# Designing a minibinder against a mitomycin resistance protein

This site on the mitomycin resistance protein from Cyanophyceae posed a mixed chemical problem: a helical binder had to cover tryptophans and other nonpolar groups while accommodating both acidic and basic side chains. All structures and binding effects described here were computed, not measured.

Target sequence: MQKPLNEVKKLEDLPNIGKAISADLRSIGIDSPNQLKLREPLDIFNELASVMWHRHDPCLLDSLISAKRFLNGEAAQPWWHYTDERRILLKSYAKEKRNIEI

Starting 93-residue binder, the first lead: GYLSAEEYAELLAAAKSDEEKKRIIEKFFRQRMAEAEKNGNYELARALNEKSKKEFATMLLEYVNKDSDVTAEEIESAFNMFAYDKLAEYRSQ

Backbone model:
């Protein structure tokens, strides 16, 4: 059962954030719901990908989107509710990255 | 035998009933359980069981039924996220 927003104290209290994802977030310095709220999900996702080079999990971004929207006052939803948003976000990012040359 | 994530995605796209989809998903899960043990990933193999298989099948069935365009990459990612949470829970006990 999802805790109401005013009872959320730690990362694991957020919808779709379990022990594995919370550990990942802590490894890049995100230790609290307030710290997570201040970050864009795509930026978090990309930073996690750079630290965990073996993990290519697009559905992780669905979970990050869900957690941020909940922190902004939206109802908790299963992470797959955000799949279309995530597909659009990643498609746009891949297009932007392809246009940047080194 | 062994099927690729692409072959599982094709089977799920062709399946016409929830029962058929659930059987395909459970076959996928059993294959991943067997691969974990074969590859020496014994903690993961122990973290995945009949209960977690049914939980995963319920979740993935809802995902696939909501979205007919679910890709092999997304199926694999859903499994990885599920499996890593189960592993983390197992390790915390």
């Amino acid at each position: 059962m999802q805790k109401p927003l005013n009872e959320v104290k730690k990362l694991e209290d957020l919808p779709n954030i379990g022990k594995a994802i919370s550990a990942d977030l802590r490894s890049i310095g995100i230790d609290s719901p307030n710290q997570l709220k201040l970050r864009e999900p795509l930026d978090i996702f990309n930073e996690l990908a750079s630290v965990m080079w073996h993990r290519h999990d697009p559905c992780l971004l669905d979970s990050l989107i869900s957690a941020k929207r909940f922190l902004n006052g939206e109802a908790a939803q299963p992470w797959w509710h955000y799949t279309d948003e995530r597909r659009i976000l990643l498609k746009s990012y891949a297009k932007e990255k392809r246009n940047i040359e080194i | 035998g062994y099927l690729s994530a692409e072959e599982y995605a094709e089977l799920l796209a062709a399946a016409k009933s929830d029962e058929e989809k659930k059987r395909i998903i459970e076959k996928f899960f059993r294959q991943r359980m067997a691969e974990a043990e074969k590859n020496g990933n014994y903690e993961l193999a122990r973290a995945l069981n009949e209960k977690s298989k049914k939980e995963f099948a319920t979740m993935l069935l809802e995902y696939v039924n909501k979205d007919s365009d679910v890709t092999a990459e997304e199926i694999e990612s859903a499994f990885n996220m599920f499996a890593y949470d189960k592993l983390a829970e197992y390790r915390s006990q």

## 1. Positions 63 and 77

Y to N at position 63 with S to M at position 77 made for a far worse predicted binder. No reliable pose emerged. Y63 had rested on target W79, W80 and T83, and S77 had hydrogen-bonded to the backbone of target C59. Lost ring packing or crowding by methionine could have been responsible.

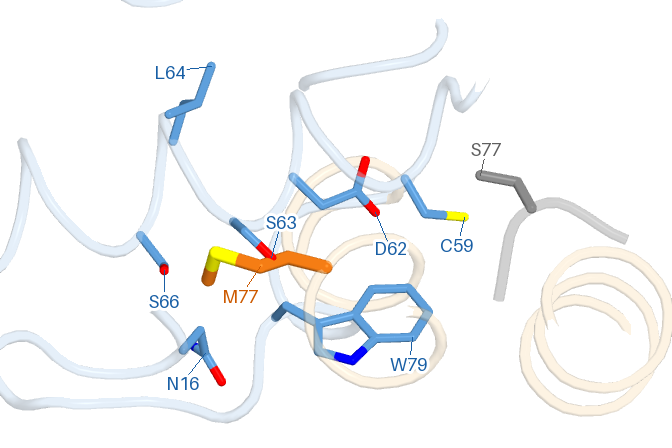
S to M at position 77, overlaid on the earlier pose near target C59 and W79, with the old side chain gray, the new orange and the target blue. In every panel, a dashed line is a polar contact in that particular model; a bond that most other predictions lack is treated as absent in the text.

## 2. Position 85

With D to E at position 85, the binder was predicted to hold the target more firmly. Aspartate had hydrogen-bonded to the backbone of target A20. Glutamate reached the backbones of K19, A20 and I21 and packed against G18 and A20, probably thanks to its extra methylene. This mutant became the current lead.

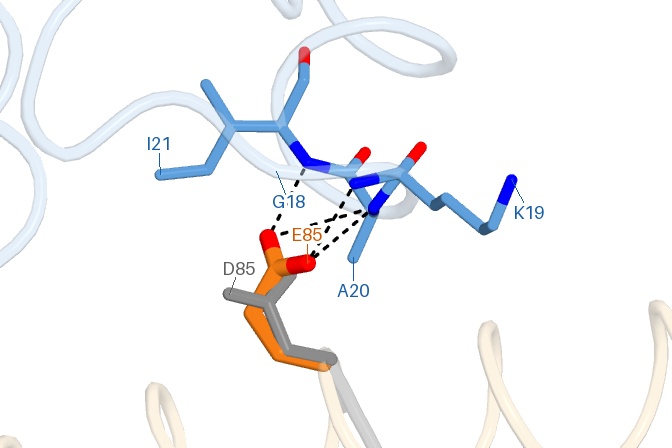
D to E at position 85, beside target G18 through I21.

## 3. Positions 63 and 84

Y to R at both positions 63 and 84 looked like an upgrade in silico and became the current lead. R63 kept contact with target W80 and hydrogen-bonded to T83, though near the like charges of R86 and R87. Y84 had touched target H54; R84 added packing against A20 and a salt bridge to D24. That bridge plausibly helped, but the mutations were not separated here.

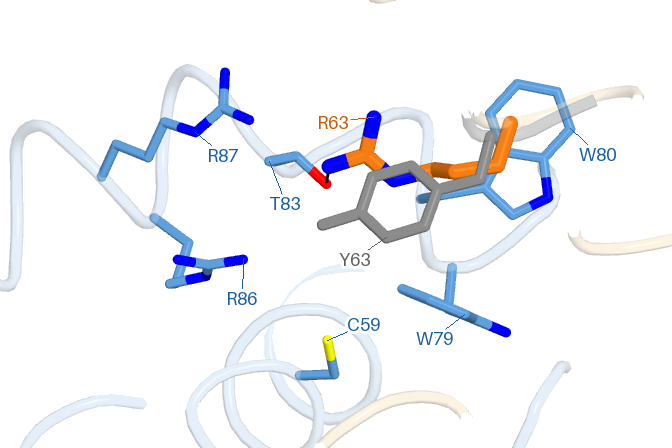
Y to R at position 63, near target W80, T83, R86 and R87.

## 4. Positions 63 and 85

R to H at position 63 with E to I at position 85 gave a much poorer predicted binder, with no dependable pose. Isoleucine could not reproduce glutamate's hydrogen bonds to the target backbone, and histidine may have fallen short of target T83.

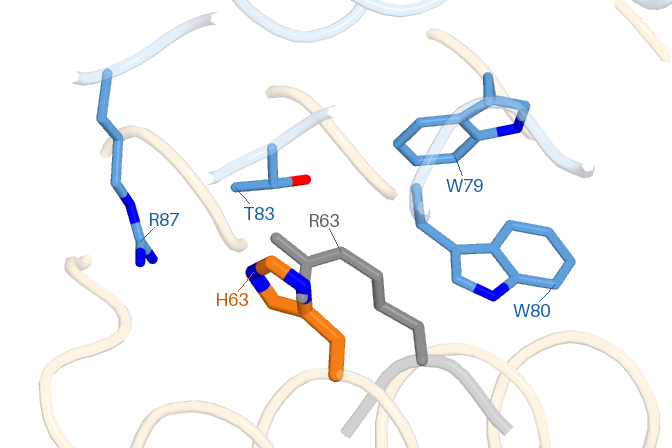
R to H at position 63, near target W79, W80 and T83.

## 5. Position 62

With E to Q at position 62, the modelled grip was about as firm, and the current lead stayed. Both side chains lay against target W80, suggesting that this contact did not need the charge.

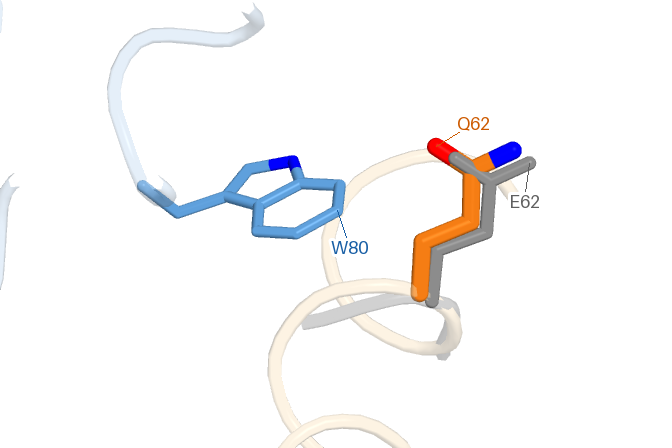
E to Q at position 62, beside target W80.

## 6. Position 74

E to D at position 74 looked like a downgrade in the model. Aspartate kept the salt bridges to target R86 and R87 but no longer packed against R86. Length apparently mattered as well as charge.

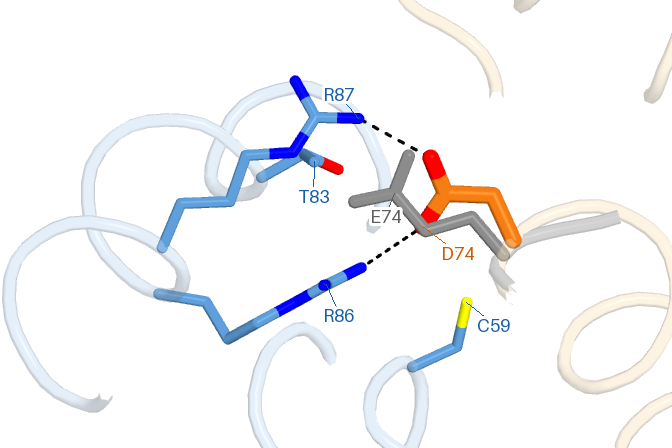
D in place of E at position 74, near target R86 and R87.

## 7. Positions 74 and 85

E to Y at position 74 with E to L at position 85 made for a far worse binder in prediction, without a trustworthy pose. The pair removed the carboxylates that had engaged target R86 and R87 and the K19–I21 backbone; either loss may have sufficed.

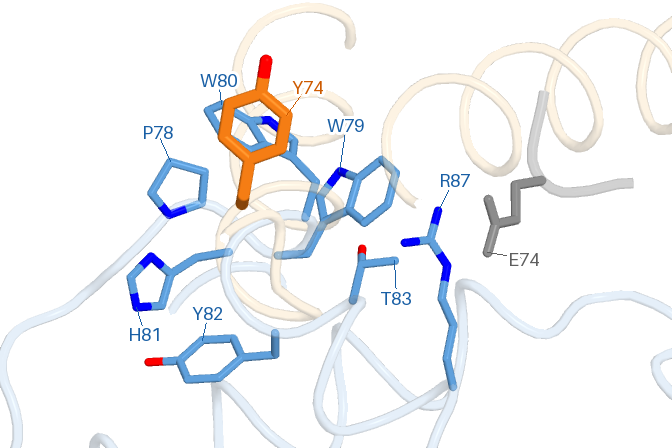
E to Y at position 74, overlaid on the earlier pose near target W79, T83 and R87.

## 8. Positions 77 and 89

With S to T at position 77 and E to F at position 89, the binder was expected to hold far less firmly. Its placement was uncertain. E89 had only grazed target K19, whereas S77 sat against target D57, P58 and C59. Threonine's methyl may have crowded that spot, though phenylalanine could not be excluded as the cause.

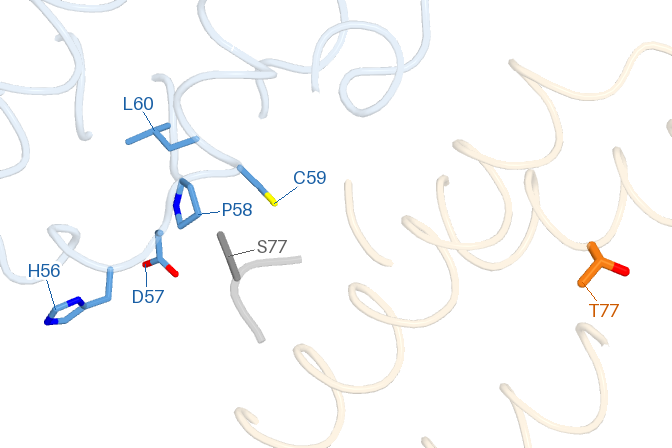
S to T at position 77, overlaid on the earlier pose near target D57, P58 and C59.

## 9. Position 37

E to K at position 37 looked like a wash in silico and was not kept. Neither residue, in binder helix 2, touched the target consistently, which probably explained why reversing the charge mattered little.

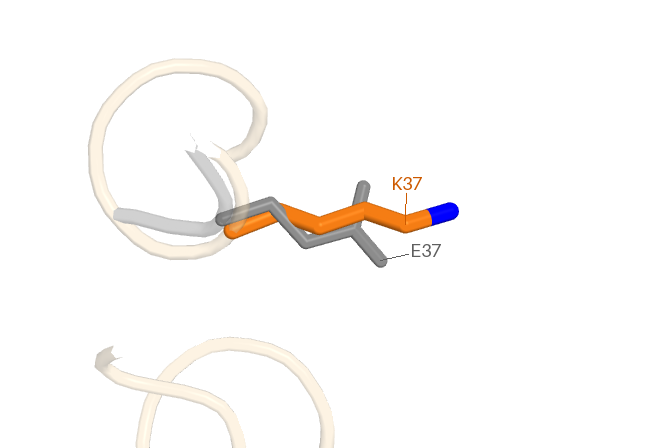
E to K at position 37, with no target residue close enough to draw.

## 10. Positions 85 and 89

E to Q at position 85 with E to D at position 89 yielded a worse predicted binder. Q85 kept hydrogen bonds to the backbones of target K19 and A20 but lost the one to I21, along with packing against A20. Position 89 remained peripheral, making glutamine the likelier cause, although binder K66 also lost contact with target W80.

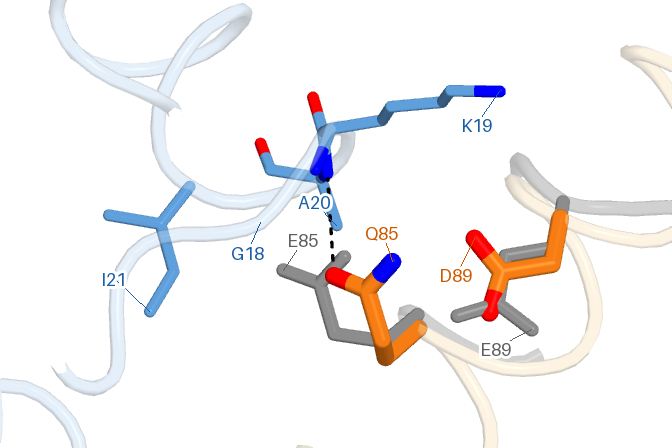
E to Q at position 85 and E to D at position 89, near target G18 through I21.

## 11. Positions 73 and 77

With E to H at position 73 and S to Q at position 77, the computed hold was much weaker, and no convincing pose formed. Both original residues had touched target P58. Enlarging S77 was again a suspect, and again a second mutation clouded the attribution.

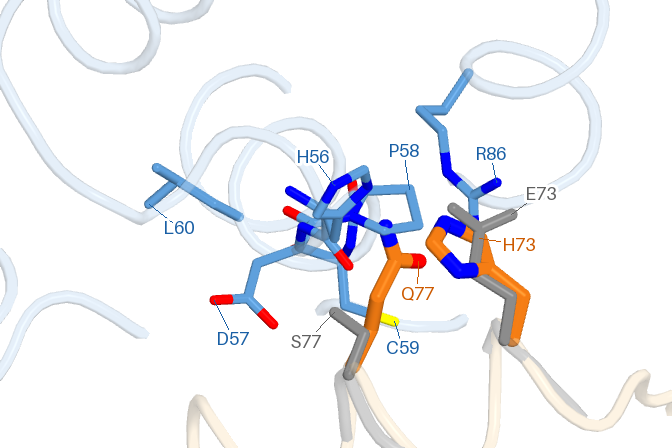
S to Q at position 77 and E to H at position 73, overlaid on the earlier pose near target P58 and C59.

## 12. Position 66

K to Y at position 66 came out as a computed upgrade and became the current lead. Lysine had packed against target W80 and hydrogen-bonded to H81. Tyrosine gave up that bond but packed against both residues, its broad ring presumably suiting their aromatic surfaces.

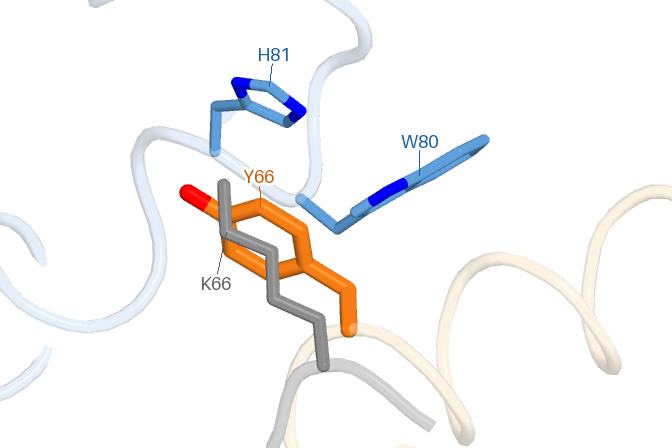
K to Y at position 66, beside target W80 and H81.

## 13. Positions 66 and 84

Y to M at position 66 with R to E at position 84 made for a far worse predicted binder, lacking a reliable pose. The pair removed the ring from target W80 and H81 and put an acid where arginine had paired with target D24, which could have turned attraction into repulsion.

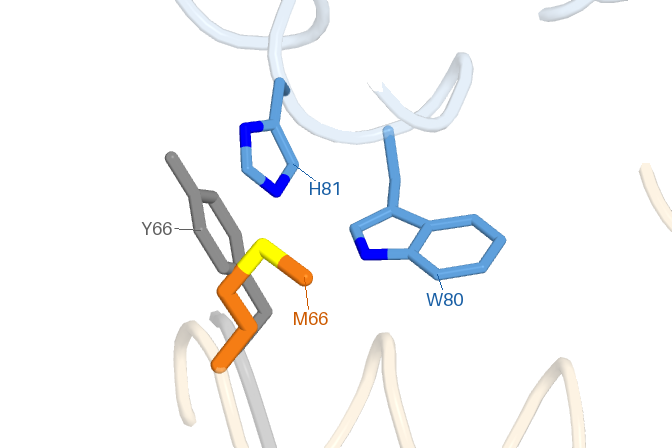
Y to M at position 66, overlaid on the earlier pose beside target W80 and H81.

## 14. Positions 66 and 84

With Y to L at position 66 and R to E at position 84, the binder was modelled as holding far less firmly. L66 still packed against target W80 and H81, but E84 lost the D24 salt bridge and scarcely reached target A20 and R55. Binder M81 also traded target I21 for C59. The contacts implicated the charge reversal, without isolating it.

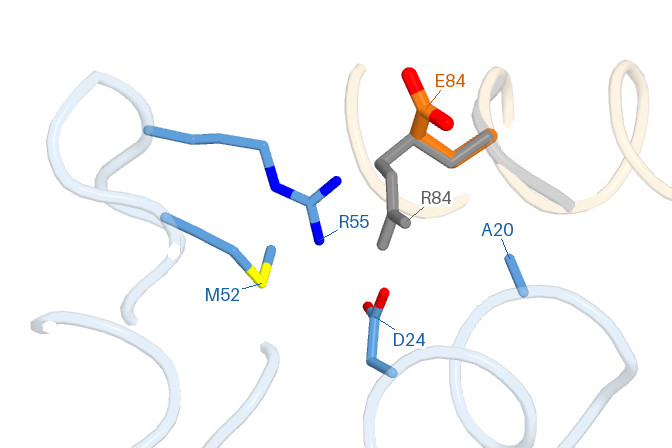
R to E at position 84, near target A20, D24 and R55.

## 15. Positions 59 and 70

M to L at position 59 with V to A at position 70 looked like a large downgrade in silico, with no credible pose. M59 had lain against target W79 and W80, while V70 only brushed target R87. Branched leucine may have fitted the rings less well than flexible methionine, or alanine may have disturbed the binder's loop.

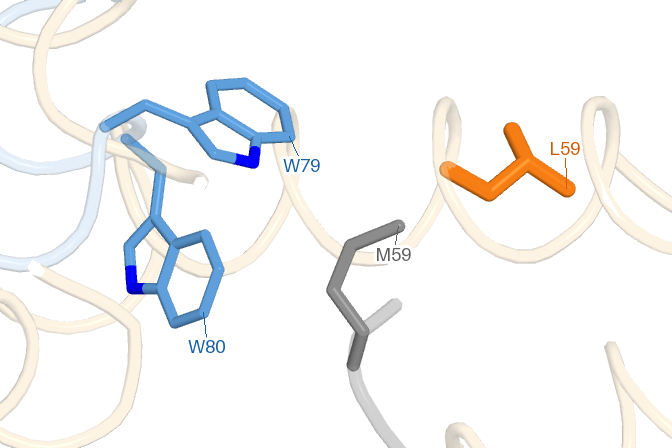
M to L at position 59, overlaid on the earlier pose beside target W79 and W80.

## 16. Position 70

V to Y at position 70 left the predicted binding essentially unchanged and was not adopted. Tyrosine, like valine, hardly reached target R87. Binder D69 gained a salt bridge to R87 but approached acidic target D84, and binder R63 lost contact with target T83; these shifts may have cancelled.

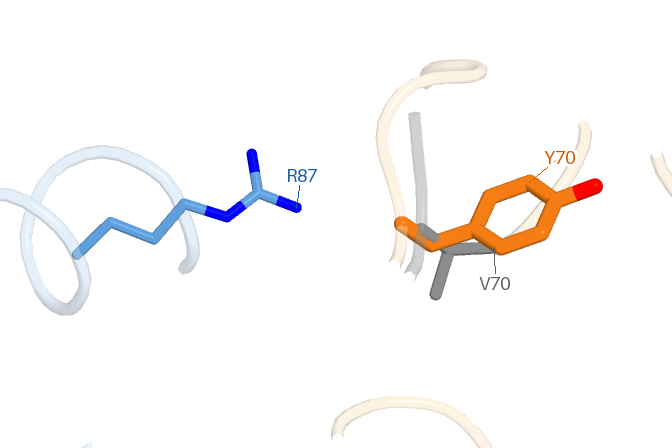
V to Y at position 70, near target R87.

## 17. Positions 63 and 85

With R to F at position 63 and E to D at position 85, the binder was predicted to hold about as firmly, so the current lead stayed. F63 kept the packing on target W79, W80 and T83, losing the T83 hydrogen bond but also the like-charge approach to R86 and R87. D85 lost backbone bonds to target K19 and I21. Since glutamate had earlier beaten aspartate, phenylalanine may have compensated, but the contacts did not settle this.

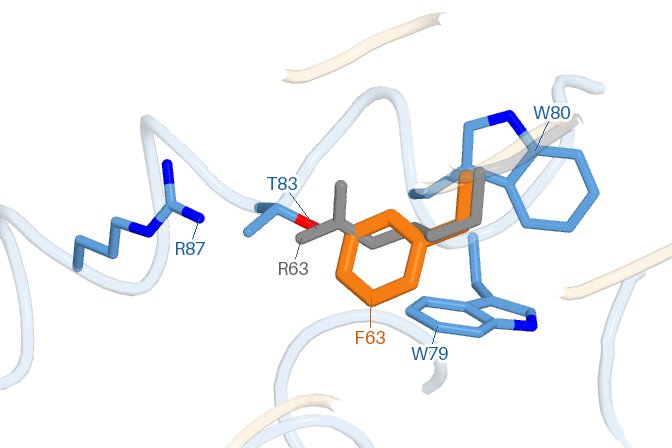
R to F at position 63, near target W79, W80 and T83.

## 18. Position 63

R to Y at position 63 looked like a wash computationally and was not kept. Tyrosine matched arginine's packing on target W79, W80 and T83 and its hydrogen bond to T83. This suggested that R84 had supplied the third mutant's gain, though position 66 had changed since.

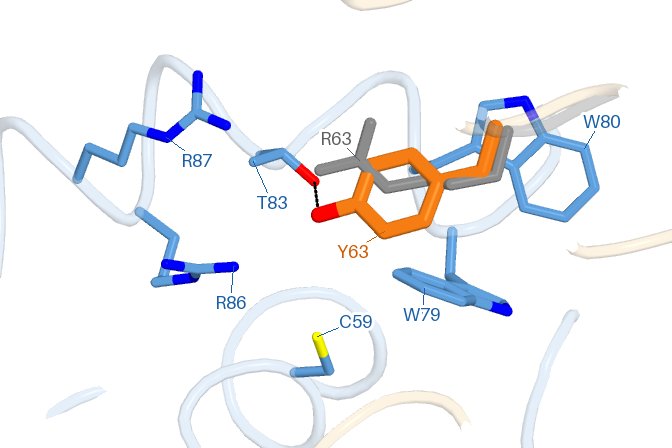
R to Y at position 63, near target W79, W80, T83 and R86.

## The final design and the target's preferences

The best design was the twelfth mutant, carrying R63, Y66, R84 and E85. It was predicted to bind far better than the start, with a confidently modelled interface.

Final sequence: GYLSAEEYAELLAAAKSDEEKKRIIEKFFRQRMAEAEKNGNYELARALNEKSKKEFATMLLERVNYDSDVTAEEIESAFNMFAREKLAEYRSQ

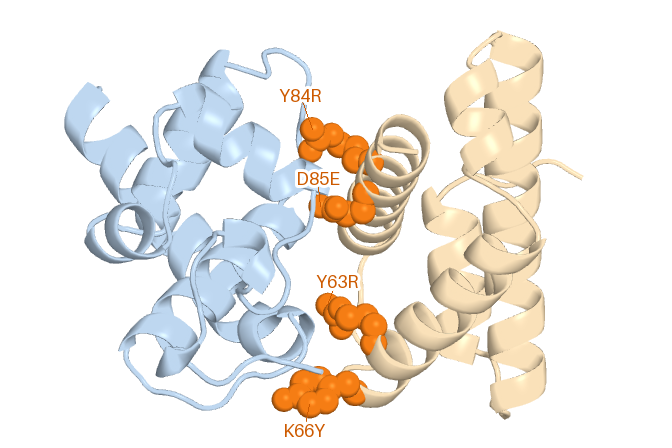
The whole final complex, with the target pale blue, the binder pale orange and side chains that differ from the start as orange spheres.

The predictions favored broad coverage of target W79, W80 and H81 by binder helix 4: methionine at 59, a large residue such as arginine or tyrosine at 63, and tyrosine over lysine at 66. Along helix 5, they favored glutamate at 74 for target R86 and R87, serine at 77 against target C59, arginine at 84 for target D24, and glutamate at 85 for the target's K19–I21 backbone. Binder positions 37, 62 and 70 tolerated the single mutations tried.

They argued against shortening E74 and, on evidence from paired mutations only, against enlarging S77, replacing M59 with leucine, placing an acid at 84, or making 85 neutral or hydrophobic.